# Reading a nanobody interface with a PC4 domain protein, one substitution at a time

The target is a transcriptional coactivator p15 (PC4) C-terminal domain-containing protein from Pteriomorphia, and the sequence may cover just one domain of it.

Target sequence: MENARCNIELNNNRFVQAKEWKDQIRIDVREWELKDGKLIPTRKGISLSLNRWKLLTNSFDKLDQALAEQKDHSSHLGENVYSSVQARANCVNIRQYWLPPNETEVVPTRKGITLRPGEYAKLKDVV

Starting nanobody (VHH): DVQLQASGGGSVQAGGSLRLSCVASQNIFDGGLMGWYRQVPGSQRERVALIFESIIRYAGSVEGRFTISRDNAKNSIYLQMNNLKPEDSAVYYCRAYLFSDYWGQGTQVTVSS

Backbone model:
Amino acid sequence: MENARCNIELNNNRFVQAKEWKDQIRIDVREWELKDGKLIPTRKGISLSLNRWKLLTNSFDKLDQALAEQKDHSSHLGENVYSSVQARANCVNIRQYWLPPNETEVVPTRKGITLRPGEYAKLKDVV
Amino acid sequence: DVQLQASGGGSVQAGGSLRLSCVASQNIFDGGLMGWYRQVPGSQRERVALIFESIIRYAGSVEGRFTISRDNAKNSIYLQMNNLKPEDSAVYYCRAYLFSDYWGQGTQVTVSS
């Protein structure tokens, strides 16, 4: 059974879409590019299960506080996915990490998106 | 193919500063993960700093003293090392990961007390 589609623009060809895939709701936050007159998705994005989306929305208050206080912050969303604030860059990051062999700390992957404060504000309005 | 050239090592007294440079032969900043590692003889190589887009992380032992930065126009990353201690003595390697894993040849840092 498919759920209603949701397609919200966050500015700069970035979109939040609610999609059904294999009978589950996925929330896709992704950068798109205009190619030959058509918007095509890029690799700069992340697809969240509904559970991870709920954890992201639960982290909004802490992300807001971190932005306002200009302090770094990171919230774990499960399965090596994090929401974070890089205060120096004044941005919110939603990203998958991985643990390289022979290392003890996870590092970021290309599966993610970095949102400017205005884009992050629009993401919050989707809730 | 990406090649990395590290430089800027040398000898310095405790409390001093050094700046390491790493130049890549190709653009590594579009989606690349970059960092600095160090190794003393007989020990495993440890991560000192990493940079990926807006994300910067440091090892706890160097936080507040070392700063990683990048210059996209010069295909370079840097490690500014301040308030150096004898335990910072090591061979420092730059690393870039973009589809493949690339390492620089290393540059020796020696801090005397």

Numbering runs sequentially along each chain and follows no antibody scheme. The structures and the effects on binding all come from computation, and none has been measured.

The starting design lies along a long target loop and the neighbouring strands. Its Leu33 rests on the loop's Val107 and Pro108, while framework residues Tyr37 and Arg47 meet the acidic patch formed by target Glu103 and Glu105. CDR2 stretches from the loop across to target Gln86 and Asn93. Both chains have an Arg95: the binder's pairs with target Glu103, and the target's with binder Glu53.

Each mutant is compared with the template, meaning the best design so far.

## 1. Arg57→Ile

Problem: Is Arg57→Ile, in CDR2, a favourable change for binding?

Solution: No, it is predicted to be strongly unfavourable. Binder Arg57 donates a hydrogen bond to the backbone of target Val106, which isoleucine's hydrocarbon side chain cannot do. The mutant has no reliable placement on the target, perhaps for want of that bond.

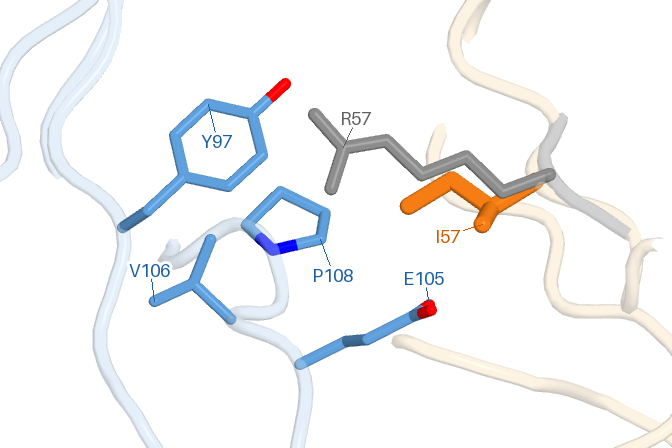
Arg57→Ile near target Glu105, Val106 and Pro108, with the old side chain gray, the new one orange and target residues blue. Here and below, any dashes link polar atoms that lie close in one sampled model; only those that persist from model to model count as bonds in the text.

## 2. Leu50→Phe

Problem: What binding outcome is expected from Leu50→Phe in CDR2?

Solution: Binding is likely to be much weaker than the template's. Binder Leu50 sits against target Val107, a natural aliphatic pairing. With phenylalanine the docking becomes uncertain, suggesting that a rigid ring is too bulky here.

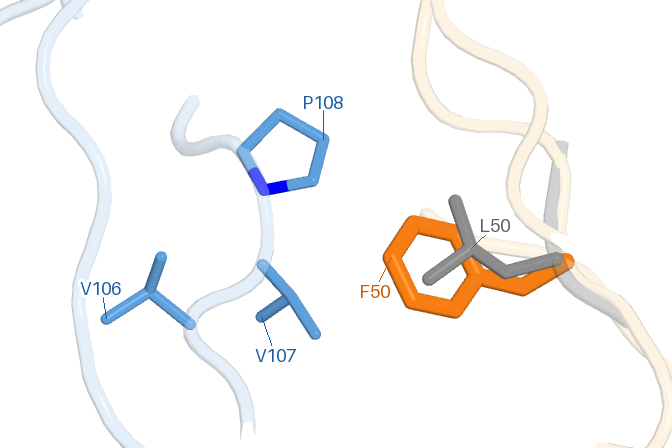
Leu50→Phe laid onto the template's pose, beside target Val106, Val107 and Pro108.

## 3. Phe52→Val

Problem: How does Phe52→Val, in CDR2, affect the bound state?

Solution: The modelled bound state is greatly destabilised. The binder's Phe52 ring nestles among target Arg95, Pro108, Thr109 and Arg110, where proline and arginine offer good surfaces for an aromatic face. Valine probably cannot span them, and no convincing complex emerges.

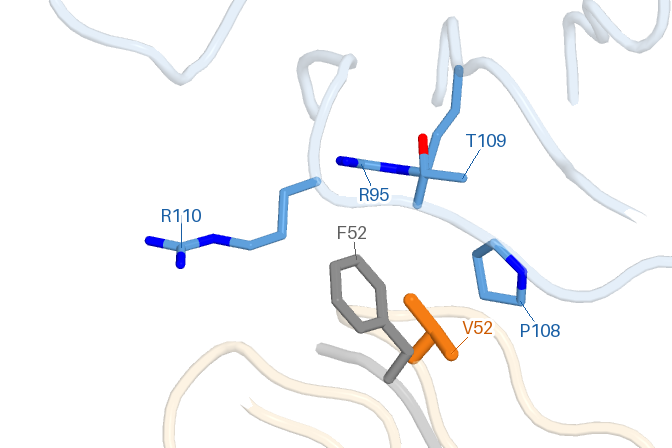
Phe52→Val overlaid on the template's pose, with target Arg95, Pro108, Thr109 and Arg110.

## 4. Phe52→Tyr

Problem: Does Phe52→Tyr favour binding?

Solution: No, the prediction is strongly unfavourable. Tyrosine retains the ring that lies against target Arg95 and Pro108 to Arg110, yet the binder finds no dependable position. The site may lack room or a partner for the added hydroxyl.

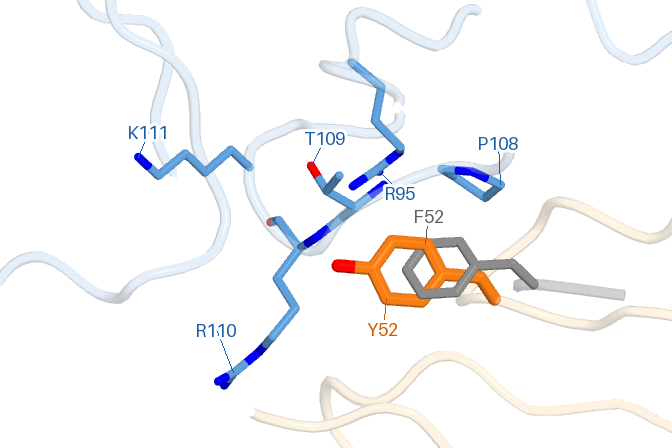
Phe52→Tyr with target Arg95, Pro108, Thr109, Arg110 and Lys111.

## 5. Tyr97→Trp

Problem: How should Tyr97→Trp, in the binder's CDR3, compare with the template?

Solution: Binding is likely improved. The tyrosine has no lasting contact with the target, whereas the larger indole reaches target Trp98. Binder Arg47 also gains a hydrogen bond to the backbone of target Glu105. The new aromatic pairing plausibly drives the gain, and this mutant becomes the template.

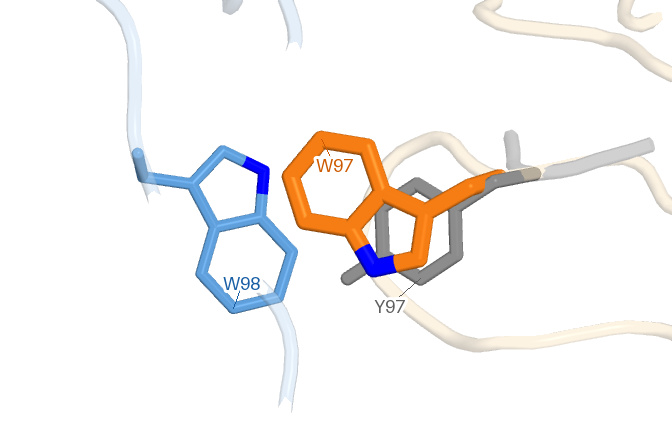
Tyr97→Trp next to target Trp98.

## 6. Trp97→Ala

Problem: What does Trp97→Ala do to the bound state?

Solution: It is predicted to destabilise it. Alanine loses touch with target Trp98, and a new hydrogen bond from binder Glu53 to target Thr114 apparently fails to compensate. Like the tyrosine comparison, this suggests that position 97 helps when it can reach Trp98. The template keeps its tryptophan.

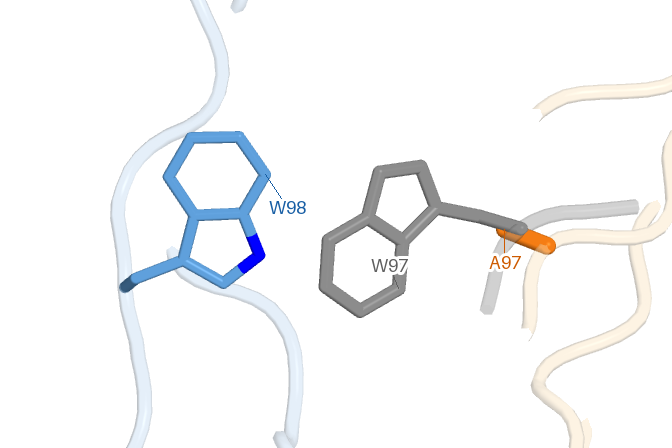
Trp97→Ala next to target Trp98.

## 7. Ile56→Thr

Problem: Would Ile56→Thr, in CDR2, help binding?

Solution: No, it is computed to be unfavourable. Binder Ile56 only grazes target Arg88, and threonine makes no persistent contact. However, the nanobody settles differently, and its Phe99 comes away from target Arg110. The effect may be indirect, with isoleucine supporting the shape of CDR2.

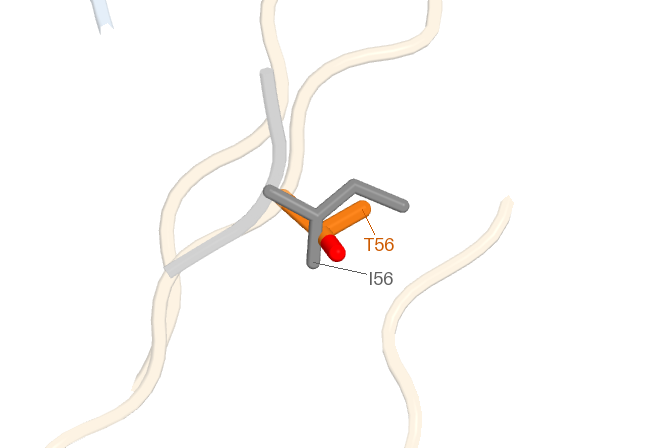
Ile56→Thr with the old binder laid onto the new pose, where no target residue is close enough to draw.

## 8. Ser54→Gly

Problem: What is the expected outcome of Ser54→Gly in CDR2?

Solution: Binding is likely to be severely impaired. Binder Ser54 touches target Gln86 and hydrogen-bonds to it. Glycine removes the side chain and loosens the backbone, and either could explain why the complex is no longer well defined.

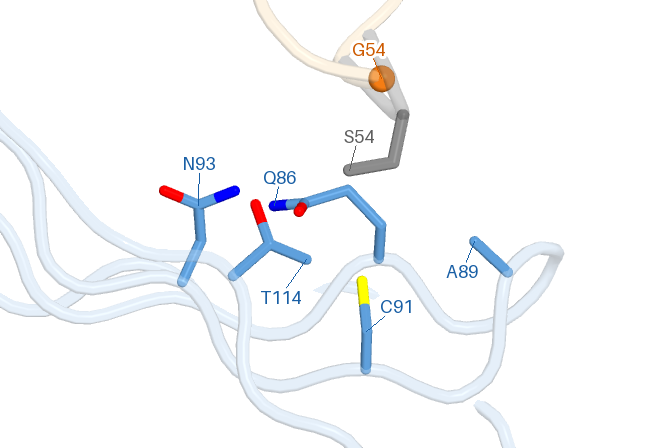
Ser54→Gly laid onto the template's pose, near target Gln86, Ala89 and Asn93.

## 9. Ser54→Val

Problem: How would you characterise the impact of Ser54→Val on the bound state?

Solution: The modelled bound state is stabilised. Valine gives up the hydrogen bond to target Gln86 but still leans on that residue, and it adds contact with Ala89 in a target helix. Taken with glycine, this suggests that filling the space matters more than the hydroxyl does. Val54 joins Trp97 in the template.

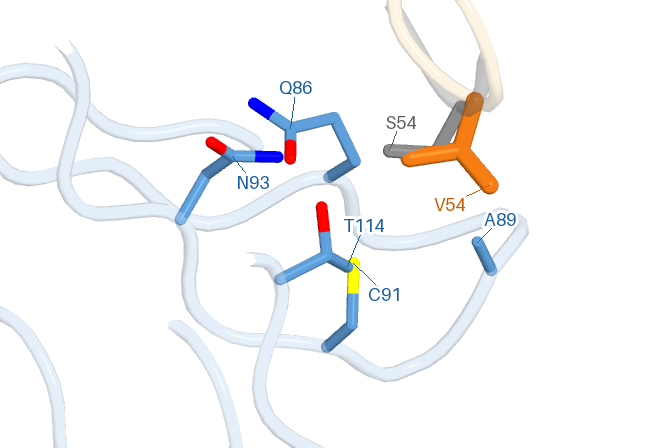
Ser54→Val near target Gln86, Ala89, Cys91 and Asn93.

## 10. Val54→Trp

Problem: Is Val54→Trp a favourable substitution?

Solution: No, it is predicted to be very unfavourable. Tryptophan meets the same target residues as valine, Gln86 and Ala89, so the contacts alone don't explain the drop. One reading of the series is that this spot suits a compact side chain, with glycine too small and tryptophan too large.

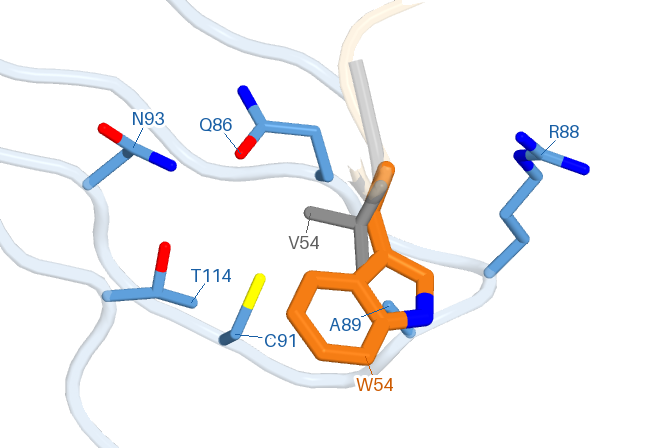
Val54→Trp near target Gln86, Arg88 and Ala89.

## 11. Phe52→Tyr

Problem: What is expected of Phe52→Tyr now that the template carries Val54 and Trp97?

Solution: Binding is again likely to be far weaker. This time a pose can be read: tyrosine stays against target Arg95 and Pro108 but loses phenylalanine's contacts with Thr109 and Arg110. The hydroxyl seems to keep the ring from seating fully.

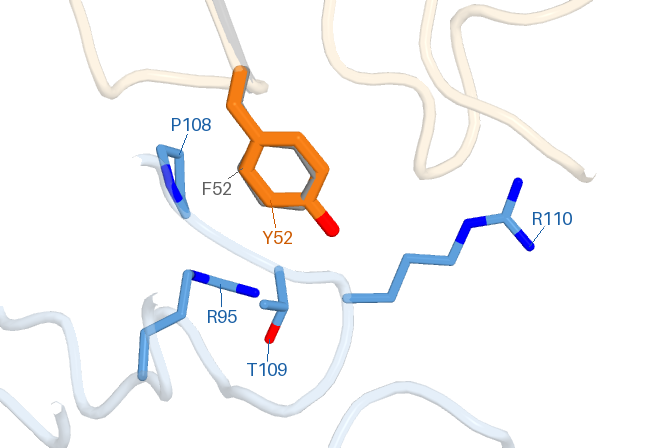
Phe52→Tyr with target Arg95, Pro108, Thr109 and Arg110.

## 12. Ile55→Glu

Problem: How does the bound state respond to Ile55→Glu in CDR2?

Solution: It is heavily destabilised in the prediction. Binder Ile55 lies against target Gln86 and Pro108. Glutamate keeps Gln86 and hydrogen-bonds to target Tyr97, but leaves Pro108, while binder Arg47 loses its bond to the Glu105 backbone. A new polar contact seems a poor trade for hydrophobic cover on the proline.

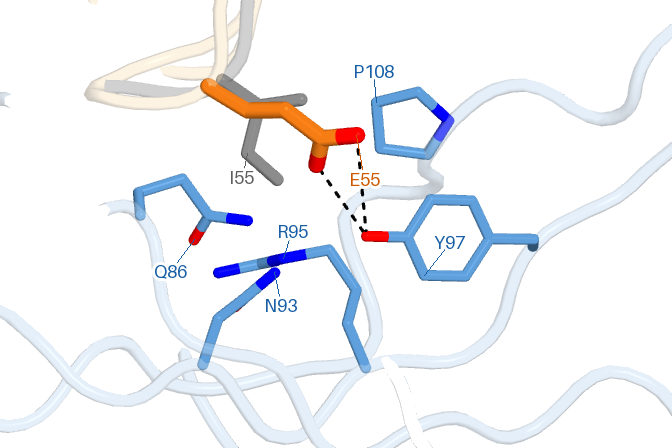
Ile55→Glu among target Gln86, Tyr97 and Pro108.

## 13. Glu53→Thr

Problem: Does Glu53→Thr, in CDR2, benefit binding?

Solution: No, it is expected to be highly unfavourable. Binder Glu53 forms a salt bridge with Arg95 on a target strand. Threonine is shorter and neutral, and the mutant cannot be placed with confidence, which points to that charge pair as an anchor.

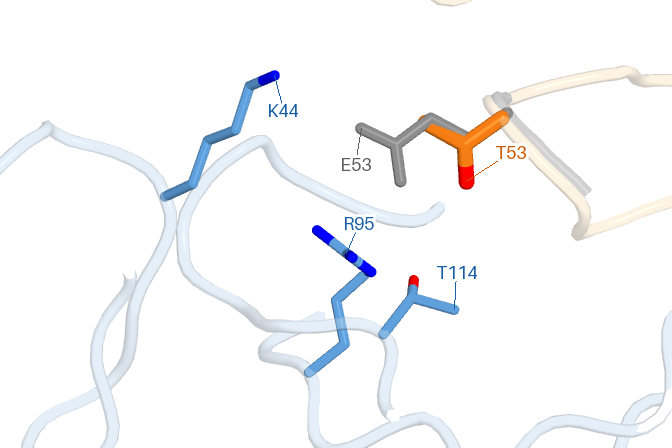
Glu53→Thr near target Lys44, Arg95 and Thr114.

## 14. Arg95→Tyr

Problem: How should Arg95→Tyr, in the binder's CDR3, fare against the template?

Solution: Binding is likely to be much impaired. The arginine forms a salt bridge with target Glu103, while tyrosine holds on to nothing. Another bridge appears between binder Asp30 and target Lys44, but it seems unable to replace a positive charge at the acidic patch.

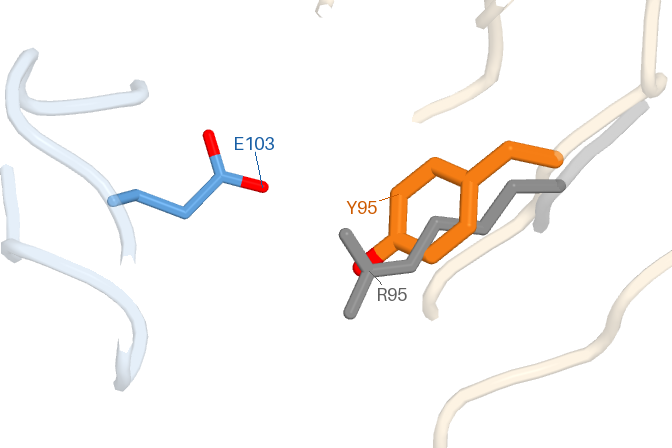
Binder Arg95→Tyr beside target Glu103.

## 15. Phe52→Glu

Problem: What effect does Phe52→Glu have on the bound state?

Solution: The computed bound state is sharply destabilised. A carboxylate might seem suited to target Arg95 and Arg110, but it replaces the ring covering those residues, Pro108 and Thr109, and no trustworthy pose results. Together with valine and tyrosine, this suggests the site wants phenylalanine's particular flat, nonpolar shape.

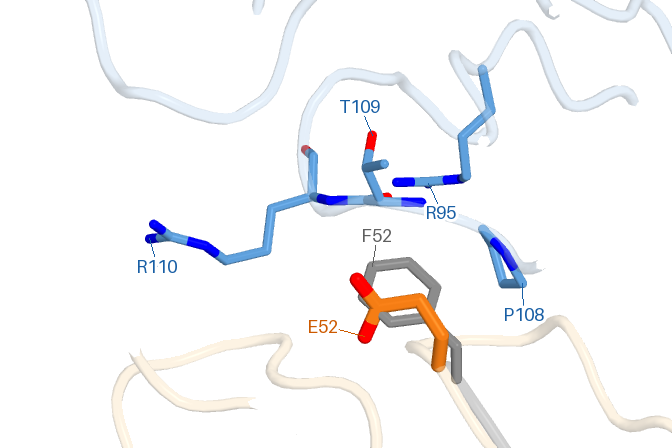
Phe52→Glu with target Arg95, Pro108, Thr109 and Arg110.

## 16. Ile55→Ser

Problem: Is Ile55→Ser favourable for binding?

Solution: No, it is predicted to be very harmful. Small, polar serine offers little of the surface that isoleucine presents to target Gln86 and Pro108, and the docking becomes ambiguous. As with glutamate, lost hydrophobic contact is a plausible cause.

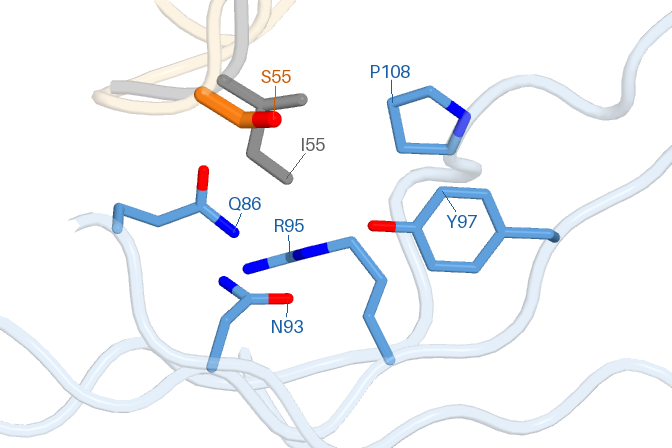
Ile55→Ser near target Gln86, Asn93 and Pro108.

## 17. Leu33→Ala

Problem: What binding outcome is expected from Leu33→Ala in CDR1?

Solution: Binding is likely improved. Leucine presses against target Val107 and Pro108, which alanine only skims. Its neighbours take up the work: binder Leu50 now reaches Pro108, and binder Trp97 reaches Val107. Binder Arg47 does lose its salt bridge with target Glu105. Trimming the leucine may let the target loop settle closer to the surrounding side chains, and Ala33 enters the template.

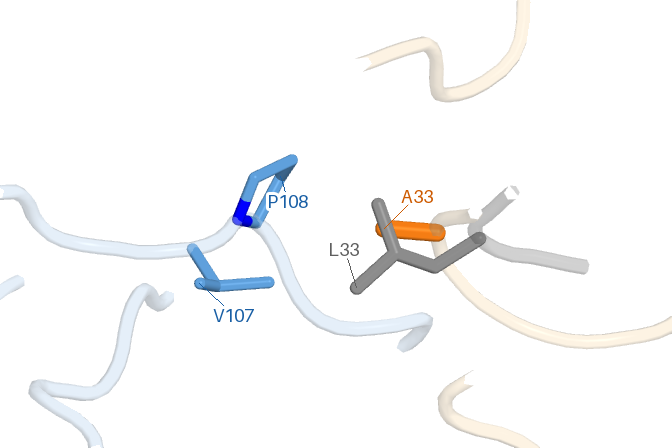
Leu33→Ala beside target Val107 and Pro108.

## 18. Ile55→Val

Problem: How does Ile55→Val change the bound state?

Solution: The modelled bound state is destabilised. One carbon smaller, valine trades isoleucine's firm contact with target Gln86 and Pro108 for glancing touches on those residues, Asn93 and Tyr97. Binder Val54 picks up target Cys91, but the mutant still falls short, so reach appears to matter alongside hydrophobicity.

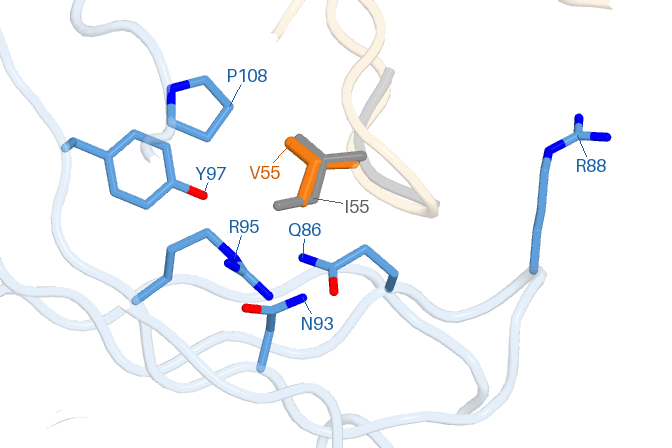
Ile55→Val among target Gln86, Asn93, Tyr97 and Pro108.

## 19. Ile55→Met

Problem: Would Ile55→Met be a favourable change?

Solution: No, it is predicted to be unfavourable. Methionine keeps target Gln86 and Pro108 and adds Asn93, while binder Phe99 comes to rest on target Arg110. These contacts don't account for the decline. Methionine's flexibility may carry a cost that the stiffer, branched isoleucine avoids.

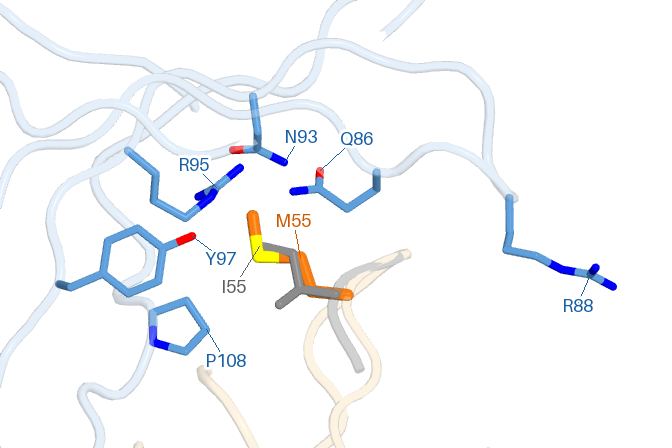
Ile55→Met among target Gln86, Asn93 and Pro108.

## The resulting design

The best design overall carries Leu33→Ala, Ser54→Val and Tyr97→Trp. It is predicted to bind far better than the starting nanobody, with a confidently modelled interface.

Final sequence: DVQLQASGGGSVQAGGSLRLSCVASQNIFDGGAMGWYRQVPGSQRERVALIFEVIIRYAGSVEGRFTISRDNAKNSIYLQMNNLKPEDSAVYYCRAWLFSDYWGQGTQVTVSS

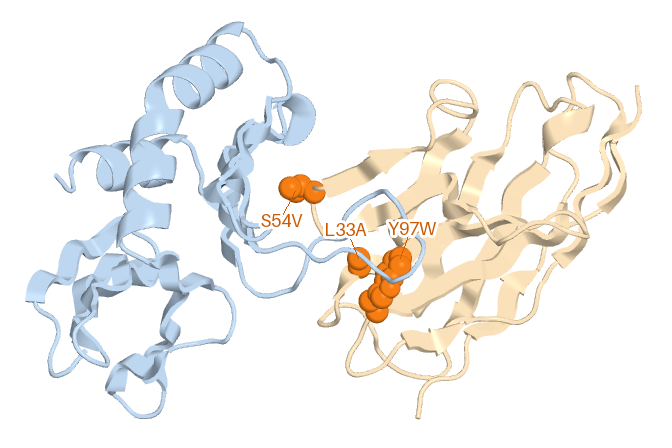
The whole final complex, with the target pale blue, the binder pale orange and the side chains that differ from the start as orange spheres.

## What this target wants from a binder

Along the target's long loop, the predictions favour closely fitted hydrophobic side chains. Binder Phe52 lies among target Arg95 and Pro108 to Arg110, Leu50 covers Val107 and Pro108, and Ile55 spans Gln86 and Pro108. Position 97 does best as a tryptophan that reaches target Trp98 and Val107. Smaller residues are preferred elsewhere: valine at 54, against target Gln86 and Ala89, and alanine at 33, where it seems to make room for its neighbours.

The predictions also favour complementary charges, with binder Glu53 facing target Arg95 and binder Arg95 facing target Glu103. Binder Tyr37 and Arg47 engage Glu103 too, though neither was varied. Ile56 and Arg57 are worth keeping on the evidence of one substitution each, even though neither is a main contact in the final model.

The changes to avoid, by these predictions, are removing either of those charge pairs, adding bulky rings at 50 or 54, putting glycine at 54, and swapping Phe52 for valine, glutamate or even tyrosine. At 55, polar residues cost the most, and even valine and methionine trail isoleucine. Fit appears to count for more than simply adding contacts.